Side-chain edits in a minibinder against an ArsR family regulator

A phenylalanine projecting from a helix is the landmark of this site on the target, an ArsR family transcriptional regulator from the Rhizobium/Agrobacterium group. The binder is a helical protein of 85 residues. All structures and effects on binding described here are computed, not measured.

Target sequence: MLARTRTRNKILLVIAPTLFQCRKTLDAFGVHISRVGEIRSVTKALQLRGWTPGTPFIAADREQWFATAAGRELSLALDALMLDGRVRVASQTELDELSKPELLDVR

Starting binder sequence: SEAEEEAEELEQLVAFLILMGAVSPETERALLGLLRRARRSSDPARRLRLARRAMERVLADFVEQGHPELDEDIATIREILAEIQ

Structure prediction before any mutation:
Amino acid sequence: MLARTRTRNKILLVIAPTLFQCRKTLDAFGVHISRVGEIRSVTKALQLRGWTPGTPFIAADREQWFATAAGRELSLALDALMLDGRVRVASQTELDELSKPELLDVR
Amino acid sequence: SEAEEEAEELEQLVAFLILMGAVSPETERALLGLLRRARRSSDPARRLRLARRAMERVLADFVEQGHPELDEDIATIREILAEIQ
């Protein structure tokens, strides 16, 4: 897939221990699939490093993460980064914008 | 139709996995071919069969990768495929 926008404008992290949980989280928050260029899935604690401070994220059903060691690690890492201000919960304004289809030629 | 709705849901899941970079470039090309054929089909049952075949290709790719962290995603795919049959 060729990137139609190769910008680093705004990146939203969708955080969950598996790719399918990430997909369900996008649905739960109403994020339109055409916005994929602005989305990054994070399924492992190590992948939470290196983001610009204040990077927004969404996550859902975090109690389910504790079923595996990897999910527990992800939850603890996320809590630590939130406490440090490295990531933050996405605002409603950000979510409202991402619920709209991307207005590119792909439509 | 119920088959058309199921096919669209599967197609969106496959598209999501492609866009997240979850599969190899080789698998991605095969999946895009299947999705194009599904989108062109006027027969909802054929459309669903093509979308199902695409998800089977994702499954094969994940199994070949062999990463333990994919085990739950693999199980989810198997469950989805069982429900569609």

The phenylalanine is target F20, and at the start binder L13, D73, T76, I77 and I80 gather around it. Binder helices 1 and 4 form the contact surface. Each step edits the template, meaning the best design so far, and is compared with it.

Step 1. M55→Y, in binder helix 3, is predicted to weaken binding. The methionine has no consistent contact with the target, yet the tyrosine variant cannot be placed reliably. Contacts do not explain this, although a rigid ring may disturb the binder's own packing.

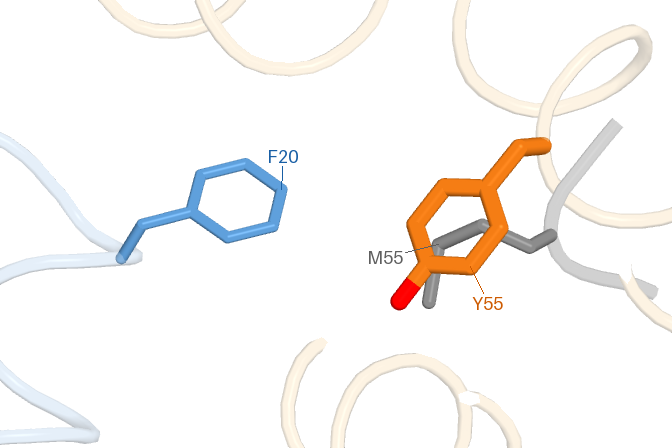
Binder edit M55→Y with target F20, showing the old side chain in gray, the new one in orange and the target in blue. Each close-up shows one of several predicted models, with close polar atoms joined by dashes; some don't hold up in repeat predictions, and the text doesn't count them.

Step 2. F16→D, in helix 1, is expected to reduce affinity. The phenylalanine lies against target C22, R23 and L26, whereas the aspartate variant has no dependable binding mode. A short, charged side chain is probably a poor cover for this largely nonpolar patch.

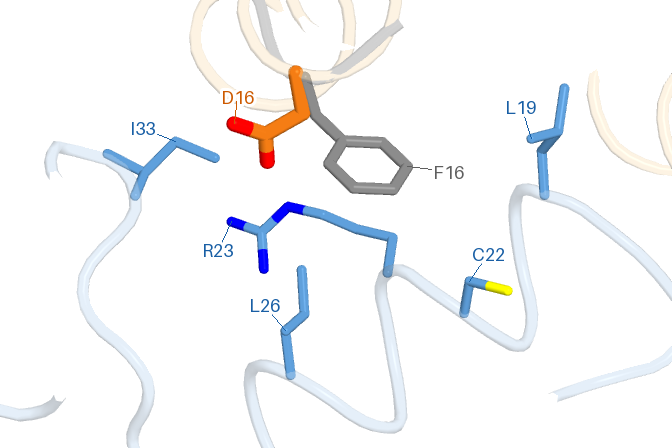
F16→D, superimposed on the template's pose, with target L19, C22, R23, L26 and I33.

Step 3. With L17→A in helix 1, the modelled interaction gets weaker. Binder L17 rests on target L19, and with alanine the binder's position becomes uncertain. This suggests a close hydrophobic fit that a lone methyl group cannot reproduce.

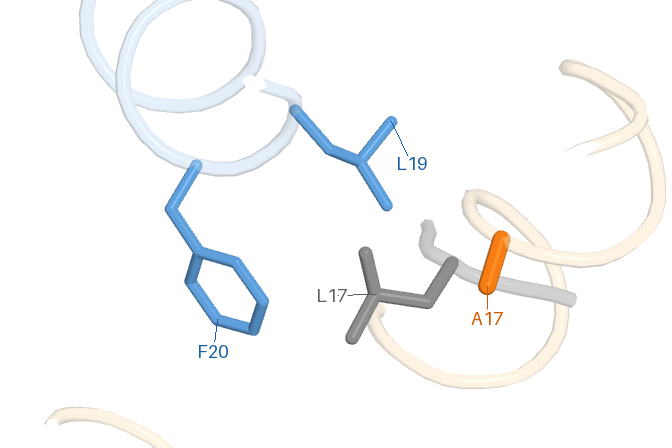
L17→A with target L19 and F20.

Step 4. M55→H in helix 3 and D73→V in helix 4 are together predicted to destabilize the complex. Binder M55 has no regular target partner, but D73 touches target T18, L19 and F20 and hydrogen-bonds to the backbone of the latter two. The variant finds no clear orientation. Valine cannot accept hydrogen bonds, which offers a plausible cause, but the effects of the two edits cannot be separated.

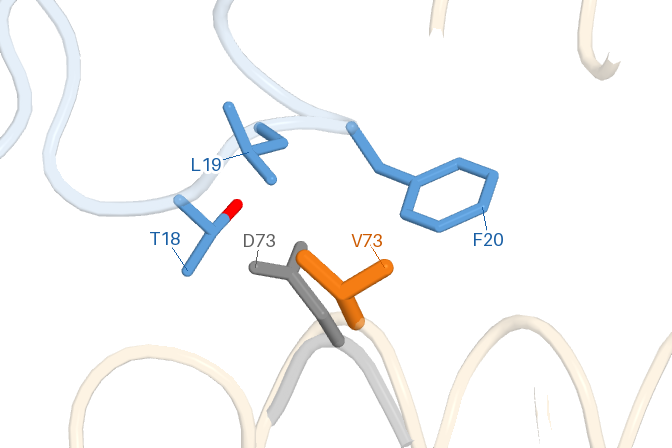
D73→V, overlaid on the template's pose, with target T18, L19 and F20.

Step 5. The M55→R variant is expected to be a weaker binder. As with tyrosine, replacing a residue with no lasting target contact leaves the complex poorly defined. Helix 3 may need a flexible, nonpolar side chain here, which would fit the tyrosine, histidine and arginine results alike.

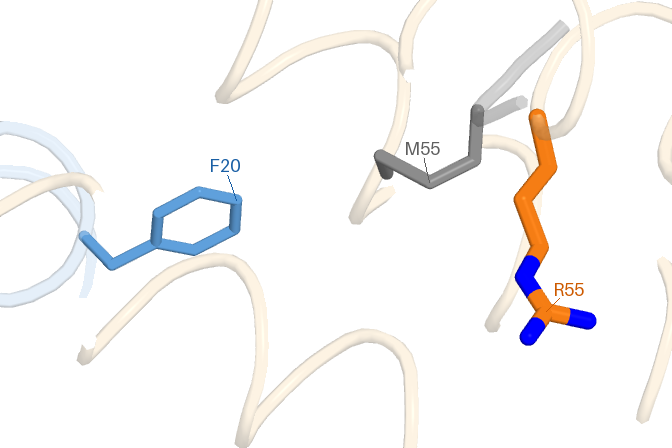
M55→R, placed on the template's pose, with target F20.

Step 6. M20→Q, in helix 1, is predicted to strengthen binding. Methionine simply leans on target V36 and S41. Glutamine keeps the contact with target S41, hydrogen-bonds to it, and also bonds to the backbone of target V36, I39 and S41. Its amide can both donate and accept, which probably suits the exposed backbone along this strand. The edit enters the template.

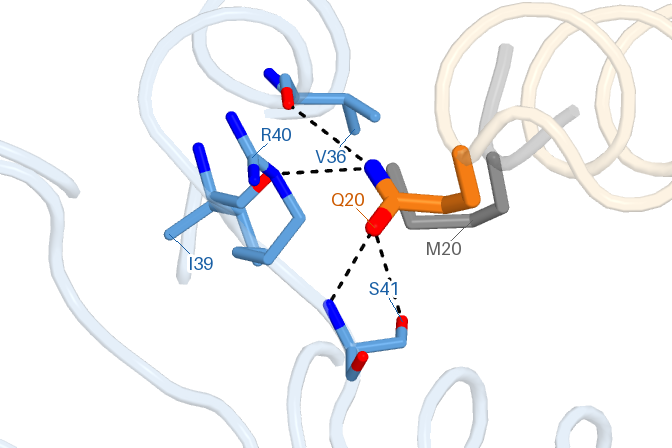
M20→Q with target V36, I39, R40 and S41.

Step 7. Q20→D, combined with T76→A in helix 4, is expected to reduce affinity sharply. In the template, binder Q20 bonds to the target strand and T76 touches target F20; the variant has no trustworthy placement. Aspartate is shorter than glutamine and would bring a charge to the strand with no side-chain donor, while alanine offers the ring less surface. Either edit, or both, could be responsible.

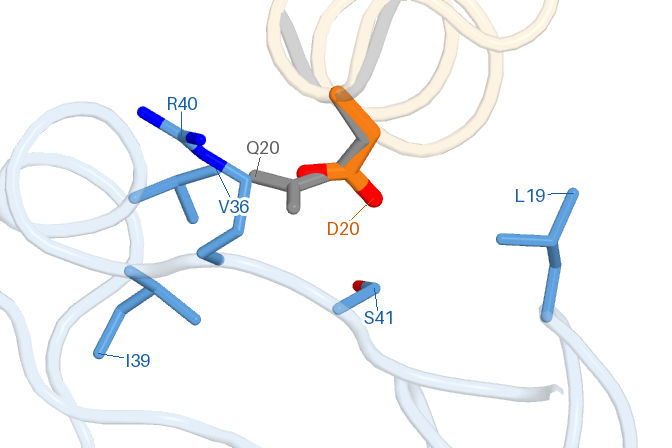
Q20→D, superimposed on the template's pose, with target L19, V36, I39, R40 and S41.

Step 8. I77→H, in helix 4, is predicted to weaken binding. Isoleucine sits against target F20, which histidine only grazes. Binder D73 also loses its hydrogen bond to the backbone of that phenylalanine. A new hydrogen bond from binder Q12 to target R23 apparently does not make up for the looser fit.

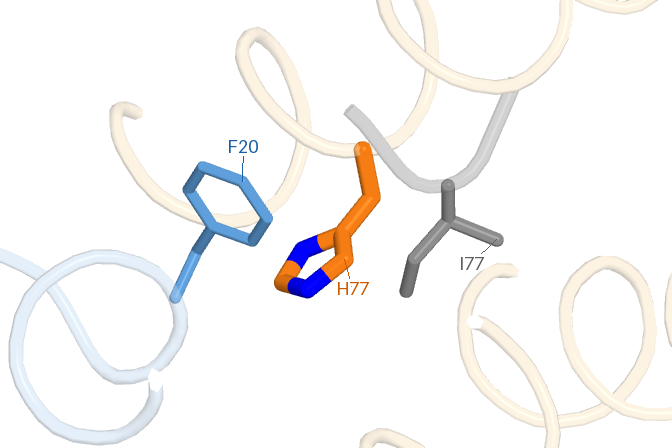
I77→H with target F20.

Step 9. The modelled interaction gets stronger with L13→Y in helix 1. Leucine contacts target F20 and R23, while tyrosine contacts target L19 and F20. Binder E9 gains a salt bridge to target K24, binder Q12 a hydrogen bond to target R23, and binder F16 a contact with target L19. In exchange, binder D73 and I77 stop packing against target F20, and binder Q20 loses its bond to the target V36 backbone. The larger ring seems to reseat the interface, so the benefit may be spread across it. The edit is kept.

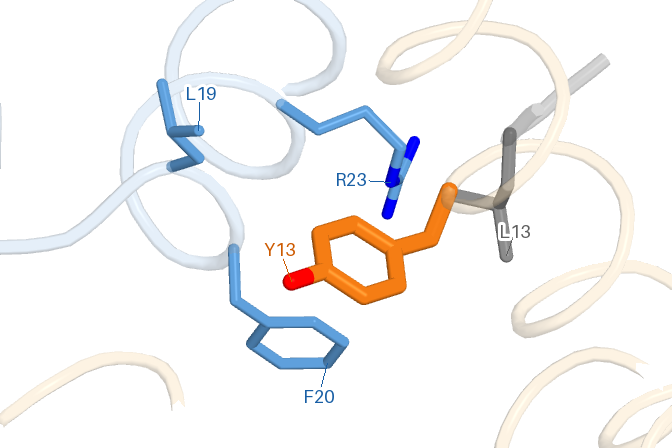
L13→Y with target L19, F20 and R23.

Step 10. E69→D, in helix 4, is expected to enhance affinity. The template's glutamate lies against target K44; aspartate preserves that contact and adds a hydrogen bond to target Q47. The shorter chain probably positions the same negative charge better between these polar partners. D69 is carried forward.

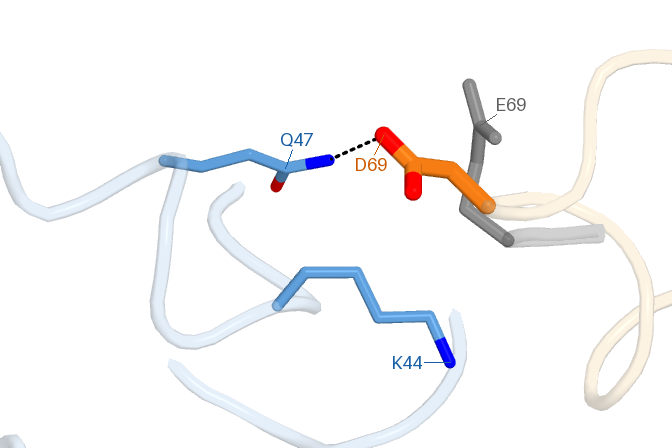
E69→D with target K44 and Q47.

Step 11. A22→M, in the loop after helix 1, leaves predicted binding about the same. Methionine settles against target L19, which alanine hardly reaches. However, binder Q12 loses its hydrogen bond to target R23, and binder Q20 its packing against target V36. The changes may cancel, and the template keeps alanine.

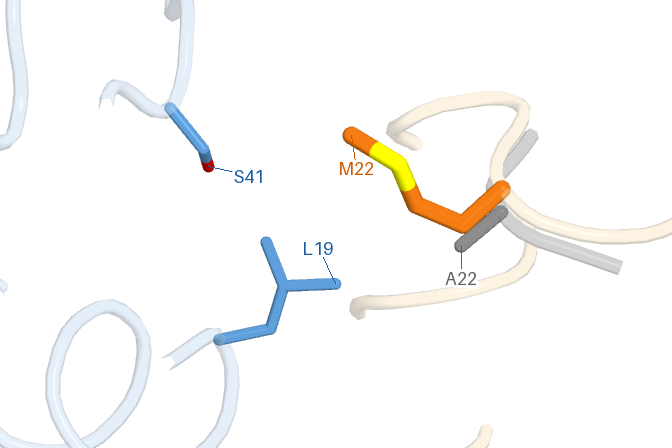
A22→M with target L19 and S41.

Step 12. A15→L in helix 1 and I77→H in helix 4 are jointly predicted to stabilize the complex. Binder A15 has no persistent target contact, but leucine reaches target I33, and binder Y13 now also meets target R23. Neither residue at position 77 engages the target steadily, which may be why histidine is tolerated here, unlike in step 8. The added hydrophobic contact is a plausible source of the gain, but A15→L is not tested alone. Both edits join the template.

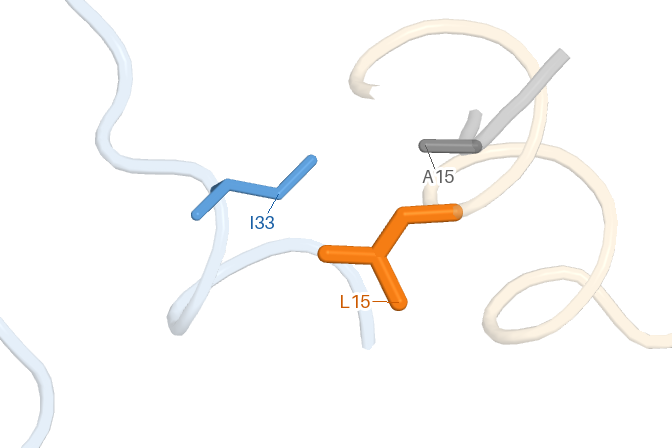
A15→L with target I33.

Step 13. Q12→D, in helix 1, is expected to have little effect on affinity. In this template glutamine only brushes target R23, and aspartate does the same. The opposite charges evidently form no close pair, and the edit is not retained.

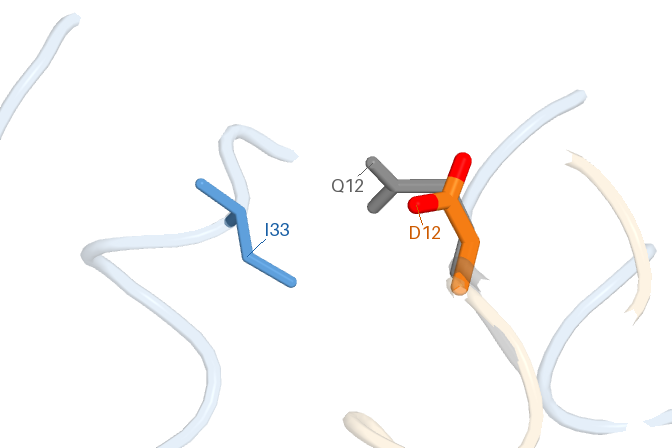
Q12→D with target I33.

Step 14. Pairing Q12→D with S41→E, in a binder loop, leaves the modelled interaction essentially unchanged. Binder position 12 stays at the fringe of target R23, and binder position 41 has no stable target contact before or after. Binder Y13 gains a hydrogen bond to the target F20 backbone without evident benefit. Neither edit is kept.

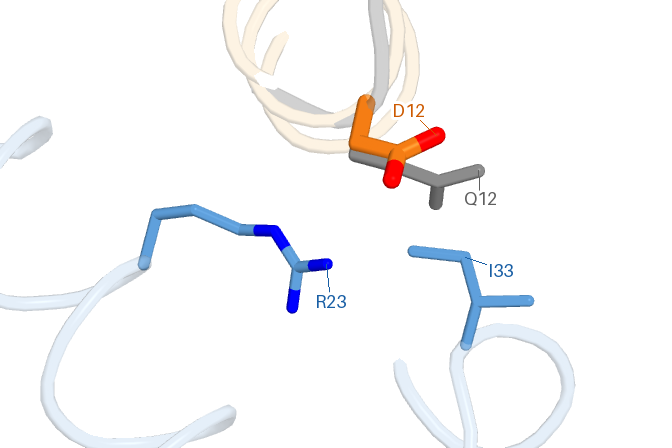
Q12→D with target R23 and I33.

Step 15. R39→K, in binder helix 2, is predicted neither to strengthen nor to weaken binding. Both side chains are positive and neither maintains contact with the target, so the interface probably senses little difference. The template stands.

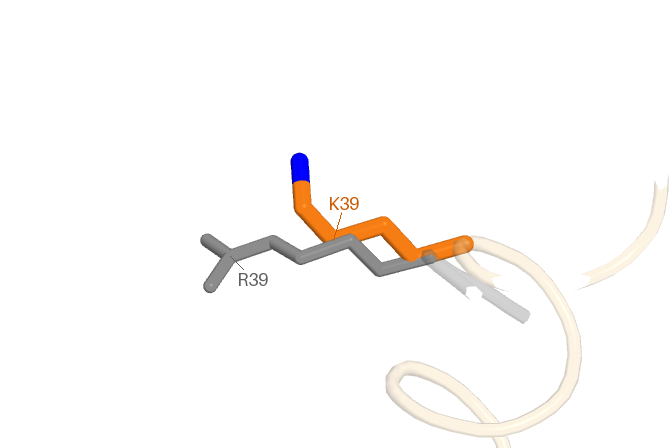
R39→K, with no target residue near enough to be drawn.

Step 16. The Q12→K variant is expected to bind about as well as the template. Lysine lies along target R23, which glutamine scarcely meets, but this brings two positive charges together. Added packing and repulsion may offset each other, and glutamine stays.

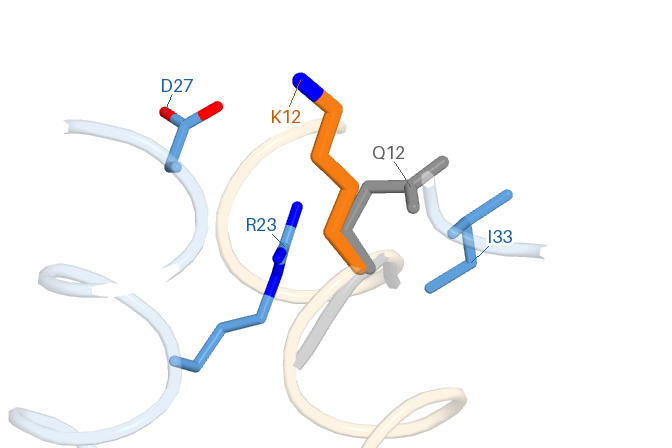
Q12→K with target R23, D27 and I33.

Step 17. L17→F, in helix 1, is predicted to destabilize the complex greatly. The ring keeps leucine's contact with target L19 and extends to target F20. Binder M55 and H77 also come against F20, and binder D73 bonds to its backbone. Along helix 1, however, binder E9 loses its salt bridge to target K24, binder Y13 leaves target L19, and binder L19 leaves target I33. The extra bulk probably pushes this helix out of its seat, and the edit is dropped.

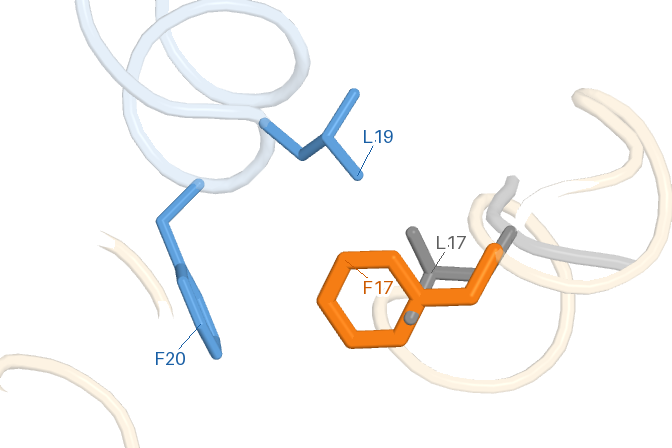
L17→F with target L19 and F20.

The best design overall comes from step 12 and carries L13→Y, A15→L, M20→Q, E69→D and I77→H. It is expected to be a much stronger binder than the starting design, and its interface is modelled with confidence.

Final binder sequence: SEAEEEAEELEQYVLFLILQGAVSPETERALLGLLRRARRSSDPARRLRLARRAMERVLADFVEQGHPDLDEDIATHREILAEIQ

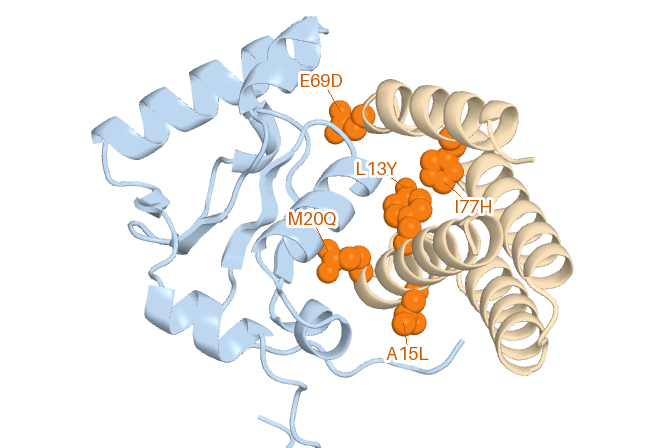
The final complex, with the target in pale blue, the binder in pale orange and the side chains that differ from the start as orange spheres.

Against this target, the predictions favor a fitted hydrophobic face on binder helix 1. Aromatic Y13 and F16 cover the target helix around L19 and R23, and binder L17 meets target L19. Binder L15 and L19 extend the face to the patch at target I33 and V36, while I80 in helix 4 covers target F20.

Around this core, the predictions favor precisely placed polar groups. Binder position 20 calls for glutamine to bond to the target strand, and position 69 for a short acid beside target K44 and Q47. In the final model, binder D73 bonds to the target L19 backbone, and binder E9 and E72 pair with target K24 and K44, although none of these is edited alone.

The edits tried at binder positions 12, 22, 39 and 41 make little predicted difference. The models argue against placing an acid at position 16, exchanging L17 for a much smaller or bulkier residue, and replacing M55. Less directly, they disfavor giving up the hydrogen bonds of Q20 or D73. Extra contact with target F20 appears not to pay when it costs helix 1 its fit.